Biochemist: A cysteine sits among the strands that form our site on the target, a DUF2141 domain-containing protein from Persicobacter. The binder is a nanobody, numbered sequentially rather than by an antibody scheme.

Target: MRTLITLILLSFACAAQAQSSLVVNVKGLSGPEGKVLFALFSTEEGFPKEWDKAYKQGNLSFSDGACRIVFDDLPEGTYAMMVAHDENDNGKIDTNFIGMPKEAVGISNYPKMGKPDFQKAKFTMNGQDKKTIEITVEKIFG

Starting nanobody: QVQLQESGGGLVQPGGSLRLSCAASGTIPPGNELGWYRQAPGKERELVASIISNWVSIYAESVEGRFTISRDNVKNTLYLQMNSLKPEDTAMYYCRDLNSGSWGQGTQVTVSS

This is the structural model for those sequences.
Amino acid sequence: MRTLITLILLSFACAAQAQSSLVVNVKGLSGPEGKVLFALFSTEEGFPKEWDKAYKQGNLSFSDGACRIVFDDLPEGTYAMMVAHDENDNGKIDTNFIGMPKEAVGISNYPKMGKPDFQKAKFTMNGQDKKTIEITVEKIFG
Amino acid sequence: QVQLQESGGGLVQPGGSLRLSCAASGTIPPGNELGWYRQAPGKERELVASIISNWVSIYAESVEGRFTISRDNVKNTLYLQMNSLKPEDTAMYYCRDLNSGSWGQGTQVTVSS
């Protein structure tokens, strides 16, 4: 009789490092087309105004008053995201004389606009998640 | 000026799938925004999806998560995977480099019984 001893070897597989995907459903865009500006912050530093300090920032064209933005291969971590509709195609969020945004803006975890706070805005990516969030943009004065 | 050529269009039944390809005649910088537009008869051309590099993409709400844009920067080819096709998706589909302004010639997609 041969006794079969099964050794369970725990091996580290580099393929166990999953890539996260973030899906952002953007609502409240005015007009049928324009550019969506985004900033994805991985720390509180520079949030919400200093987009040069964001982990990722950029702009994308859209054409339907609402859109879905997909980020692939996001590292694990904490993030907060801002979105703006750039109606003037200047690549920046414009402000009025008293420093308030002219464009429609939105913040992660803000179903209605309020004072930006990274601790409220933050969300976590856990390495193997496909996370979906919704961001509603709105004009503060309009 | 880099030339763009679409392929992969055709006739498909509702609920079916198609994969569109857009071959570029040369290298397109990964930072350029590449996109798919569509134009149905009597309608204005609309952006369906676009992508920068391979890490961020945007989709029109009208495609309802049914489409996936991707690009192969080695082959200089842009793709649109179209699933769960509806008659409303019937249109001429165009590839565009939004930075250079270049357009492809288009490929017809027809979704009909």

What is our evidence?

Structural biologist: Every structure and outcome is a computed prediction, with nothing measured at the bench. Each round mutates the reference, meaning the best nanobody so far, and is judged against it.

Biochemist: What does S50->M do in CDR2?

Structural biologist: S50 only grazes target L60 and S61. With methionine the design ranks far lower and has no reliable placement on the target. There may be too little room for a long side chain.

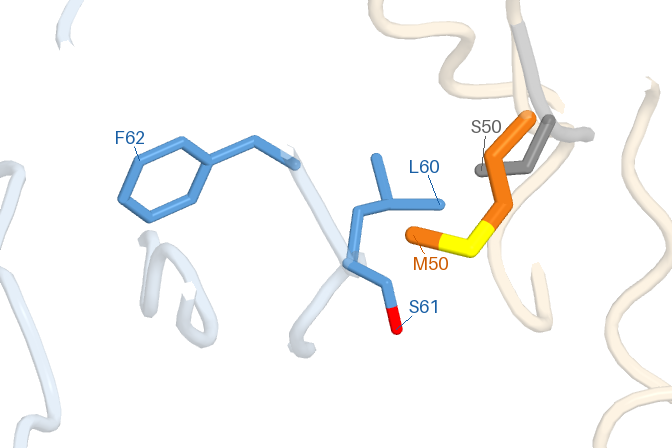
S50->M beside target L60, S61 and F62, with the old side chain gray, the new one orange and target residues blue. Each close-up shows one of several predicted models, with close polar atoms joined by dashes; a bond that most other predictions lack is treated as absent in the text.

Biochemist: And V56->G, also in CDR2?

Structural biologist: V56 rests against target F38 and F71. The modelled interface deteriorates sharply, leaving no dependable pose. Glycine probably uncovers those rings and loosens the backbone.

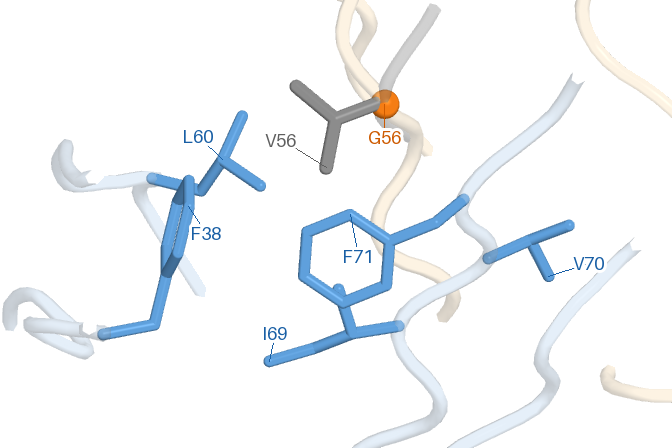
V56->G near target F38, L60 and F71.

Biochemist: What about E33->A in CDR1?

Structural biologist: E33 forms a salt bridge with target K35, lies against L60 and S61, and hydrogen-bonds to the side chain and backbone of S61. The mutant comes out far behind. Its placement is uncertain, presumably because a methyl group replaces none of those polar links.

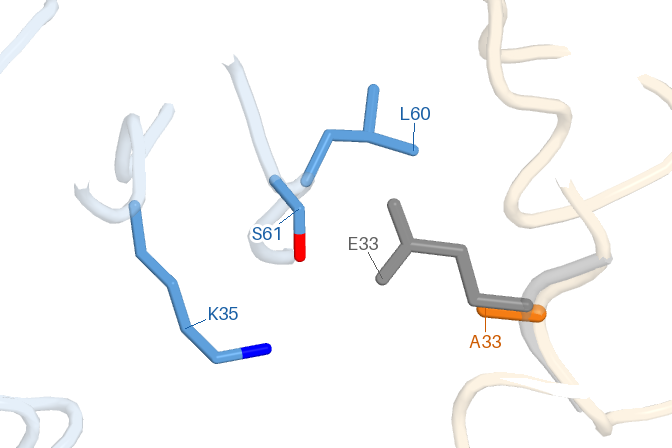
E33->A with target K35, L60 and S61.

Biochemist: Suppose P30->L and I52->R come together.

Structural biologist: P30 in CDR1 has no lasting contact, while I52 in CDR2 touches target L60. The pair is far inferior by the score, with no convincing pose. This round alone cannot divide the blame.

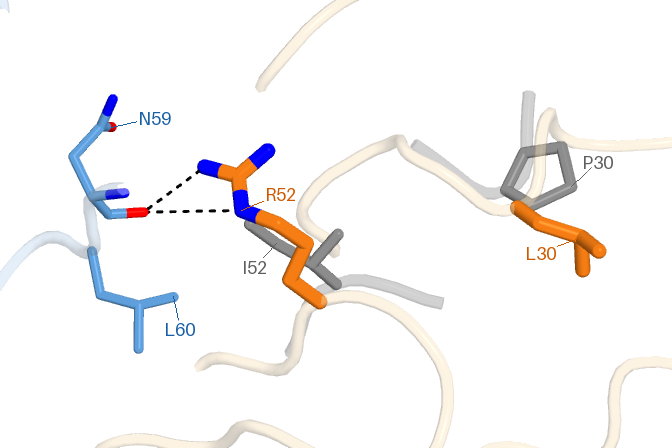
I52->R and P30->L, with target N59 and L60.

Biochemist: How does V56->E fare?

Structural biologist: Replacing the valine beside target F38 and F71 is predicted to destabilize the complex greatly. No clear arrangement emerges, likely because burying a charge against aromatic rings is costly.

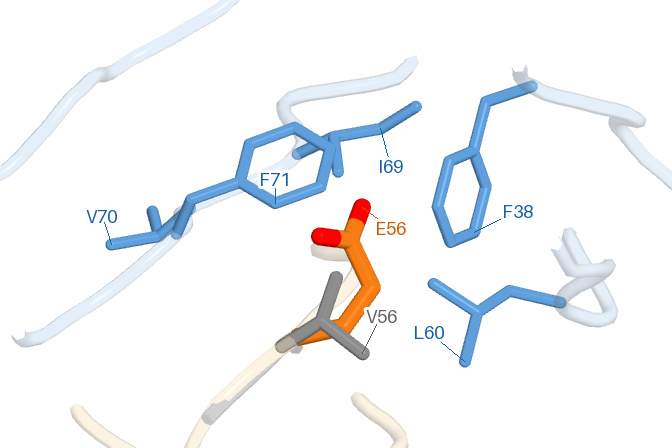
V56->E beside target F38, I69 and F71.

Biochemist: Take I58->L with Y59->L, both in CDR2.

Structural biologist: I58 nestles against target L60, S61, C67 and I69. Y59 pairs backbones with target R68 and leans on V70. The design ranks lower. L58 keeps target L60 and C67 but trades S61 and I69 for F62, while L59 keeps the backbone bond and loses V70. The E33 salt bridge also goes, as does a backbone hydrogen bond between framework L47 and target S63. Either mutation might be shifting the whole nanobody.

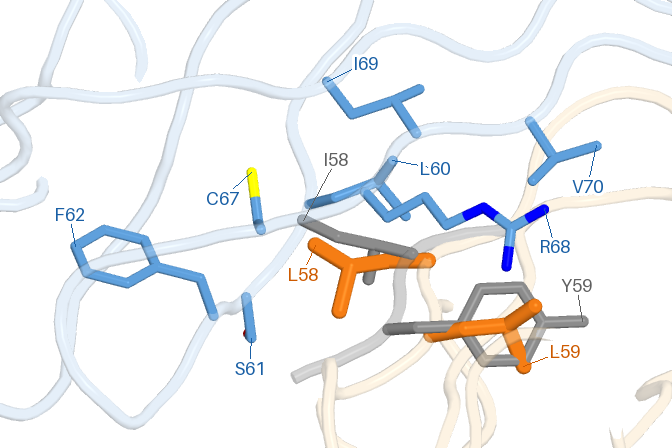
I58->L and Y59->L among target L60, F62, C67, R68 and V70.

Biochemist: And N54->Y with I58->Y?

Structural biologist: N54 in CDR2 just brushes target D72, and I58 occupies the patch around target C67. This design falls far behind, without a trustworthy pose. Tyrosine may overfill that patch, though neither mutation is isolated.

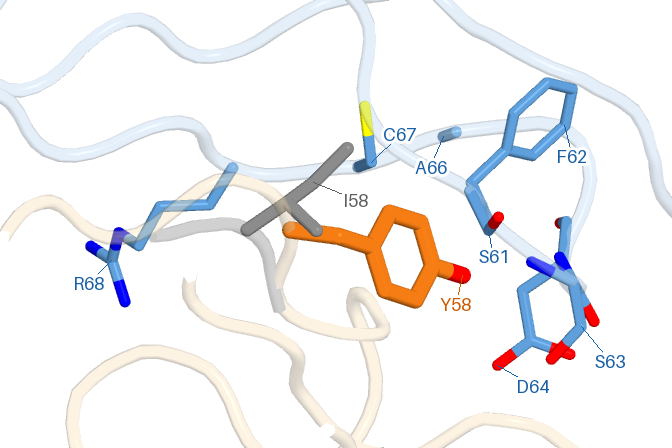
I58->Y near target S61, F62 and C67.

Biochemist: What happens with E33->T plus S57->T?

Structural biologist: E33 holds target K35 and S61, while S57 in CDR2 pairs backbones with target V70. The modelled interface deteriorates severely, and the pose is unresolved. Threonine lacks glutamate's reach and charge, which would fit the alanine result, but S57->T may contribute.

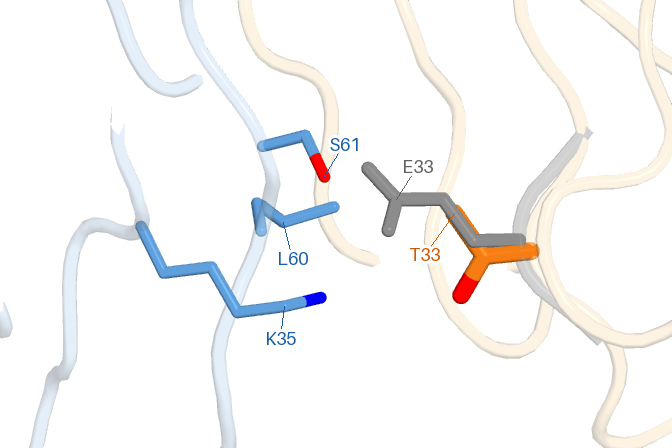
E33->T beside target K35, L60 and S61.

Biochemist: What about V56->F?

Structural biologist: Valine's partners are again target F38 and F71. Phenylalanine ranks far lower and cannot be placed with confidence. Being hydrophobic is apparently insufficient, and the ring is probably too large.

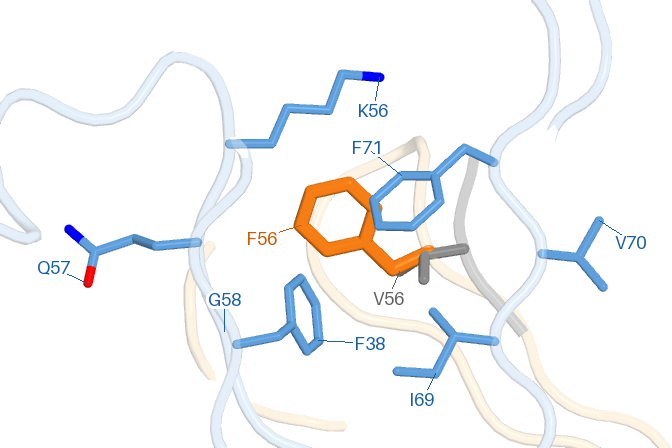
V56->F with target F38, K56 and F71.

Biochemist: And I52->R by itself?

Structural biologist: It replaces the isoleucine touching target L60. The modelled interface improves, and this becomes the reference. R52 hydrogen-bonds to the side chain and backbone of target N59, which seems to outweigh sitting near the positive target K35. The earlier double mutant's loss therefore points to P30->L, alone or in combination, perhaps because proline shapes CDR1.

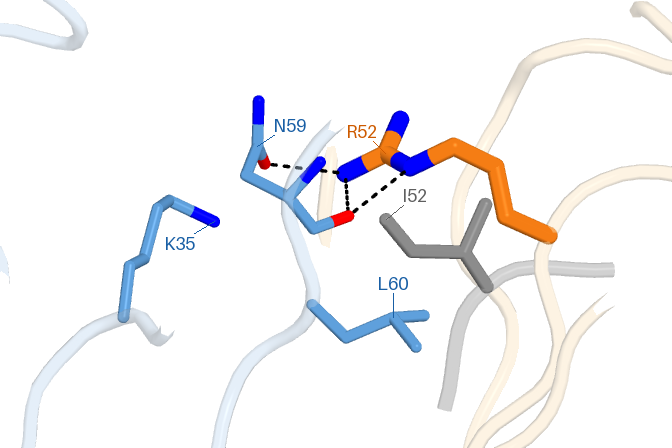
I52->R near target K35, N59 and L60.

Biochemist: With R52 carried forward, what does S50->Y do?

Structural biologist: The serine has only glancing contact with target L60 and S61. Tyrosine is predicted to destabilize the complex strongly, and no credible pose remains. Together with methionine, it suggests this position must stay small.

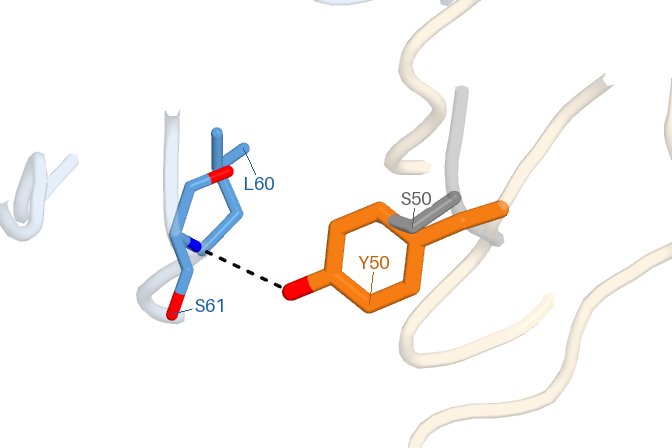
S50->Y beside target L60 and S61.

Biochemist: How about L98->P in CDR3?

Structural biologist: L98 scarcely reaches target S61. The mutant is inferior by the score. Proline makes no consistent contact and may distort the loop, since losing so light a touch explains little.

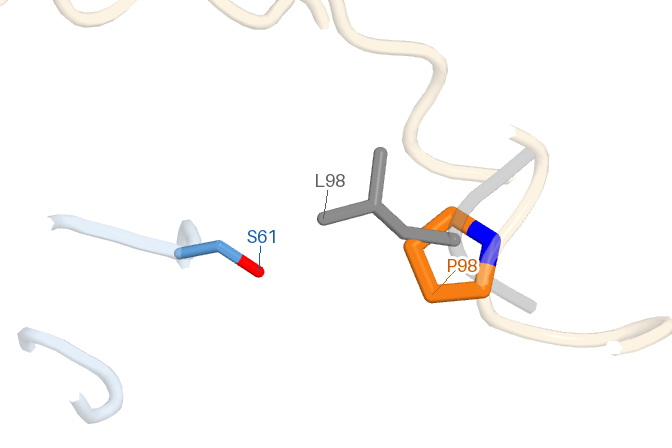
L98->P with target S61.

Biochemist: And Y59->F?

Structural biologist: Y59 bonds to the backbone of target R68 and rests on V70. Phenylalanine comes out far behind, with no settled placement. Only a hydroxyl is removed, and the contacts don't explain so large an effect.

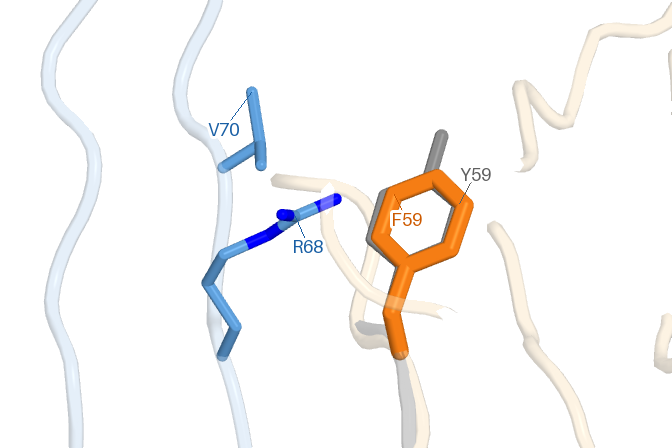
Y59->F near target R68 and V70.

Biochemist: What comes of I58->H?

Structural biologist: In this reference, I58 lies against target L60, C67 and I69. Histidine ranks far lower and yields no reliable pose. A polar ring probably suits this nonpolar patch in neither shape nor chemistry.

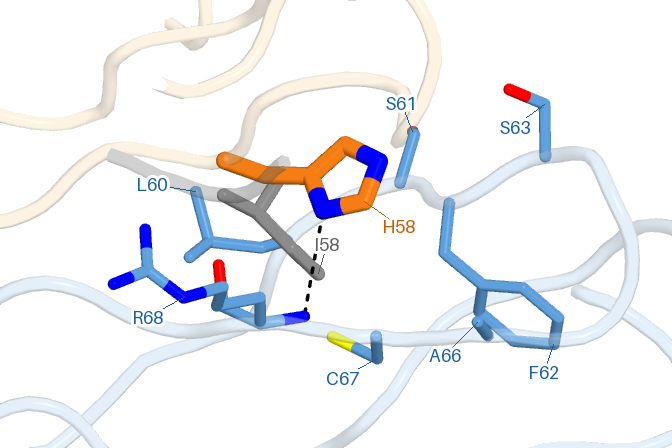
I58->H among target L60, F62 and C67.

Biochemist: Consider V56->L with N99->S.

Structural biologist: V56 now touches target F38, L60 and F71, whereas N99 in CDR3 has no regular partner. The modelled interface deteriorates. Leucine keeps valine's partners, but the nanobody's W55 loses target F38. The longer side chain may displace its neighbour, although N99->S cannot be excluded.

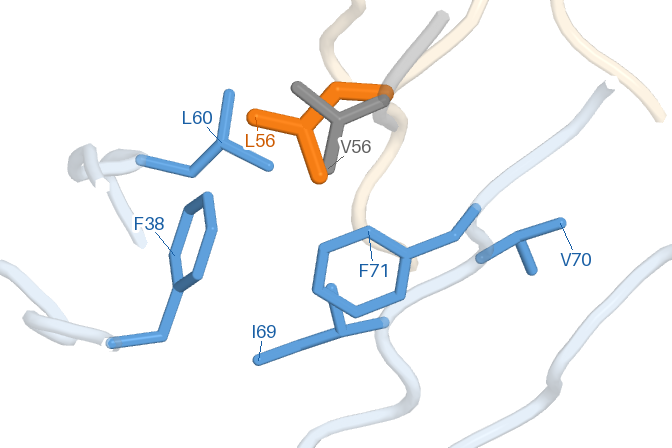
V56->L beside target F38, L60 and F71.

Biochemist: What does Y59->D do?

Structural biologist: The tyrosine, as before, meets target R68 and V70. Aspartate is far inferior by the score. It keeps the backbone bond and lies against R68, but gives up V70, and E33 loses its salt bridge to target K35. An acid beside that arginine apparently cannot make up for those losses.

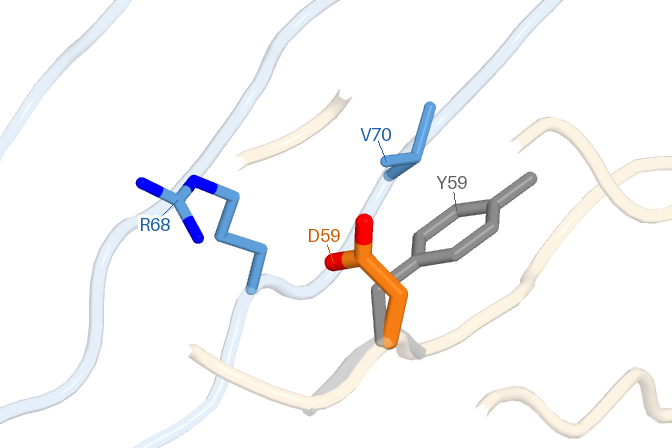
Y59->D with target R68 and V70.

Biochemist: And S53->G with S100->T?

Structural biologist: Neither S53 in CDR2 nor S100 in CDR3 keeps contact with the target. The pair comes out ahead and becomes the reference. The new residues make no persistent contact either, so contacts don't explain the gain. An effect on loop shape is possible, but neither mutation can be credited alone.

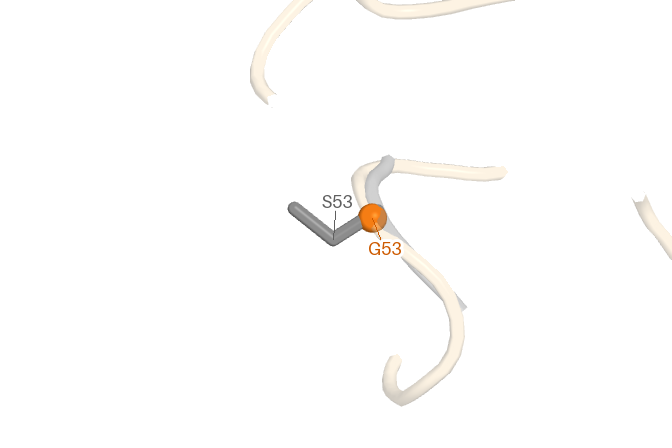
S53->G, with no target residue near enough to draw.

Biochemist: Which design is best overall?

Structural biologist: The one carrying I52->R, S53->G and S100->T. It ranks far higher than the start, and its predicted interface is moderately confident.

Final nanobody: QVQLQESGGGLVQPGGSLRLSCAASGTIPPGNELGWYRQAPGKERELVASIRGNWVSIYAESVEGRFTISRDNVKNTLYLQMNSLKPEDTAMYYCRDLNTGSWGQGTQVTVSS

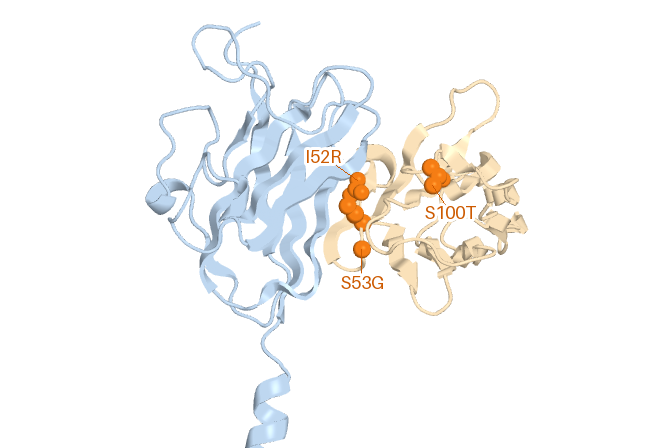
The whole final complex, with the target pale blue, the nanobody pale orange and side chains that differ from the start as orange spheres.

Biochemist: So what does this target want from a binder?

Structural biologist: The predictions favor a CDR2 that runs alongside a target strand, with W55, S57 and Y59 pairing backbones with target D72, V70 and R68. Closely fitted side chains accompany that pairing: tryptophan at 55 and a compact valine at 56 against target F38 and F71, isoleucine at 58 against target L60, C67 and I69, and tyrosine at 59 over target V70.

Around that core, they favor glutamate at 33 for target K35 and S61, and arginine at 52 for target N59. The framework takes part too, with L47 against target S61 and F62 and E61 in a salt bridge with target K27, though neither position is varied here.

They disfavor bulk at 50, glycine, acid or a ring at 56, rings at 58, and replacing E33 or Y59. Even conservative swaps in the core deserve caution, as does adding or removing proline in loops that hardly meet the target.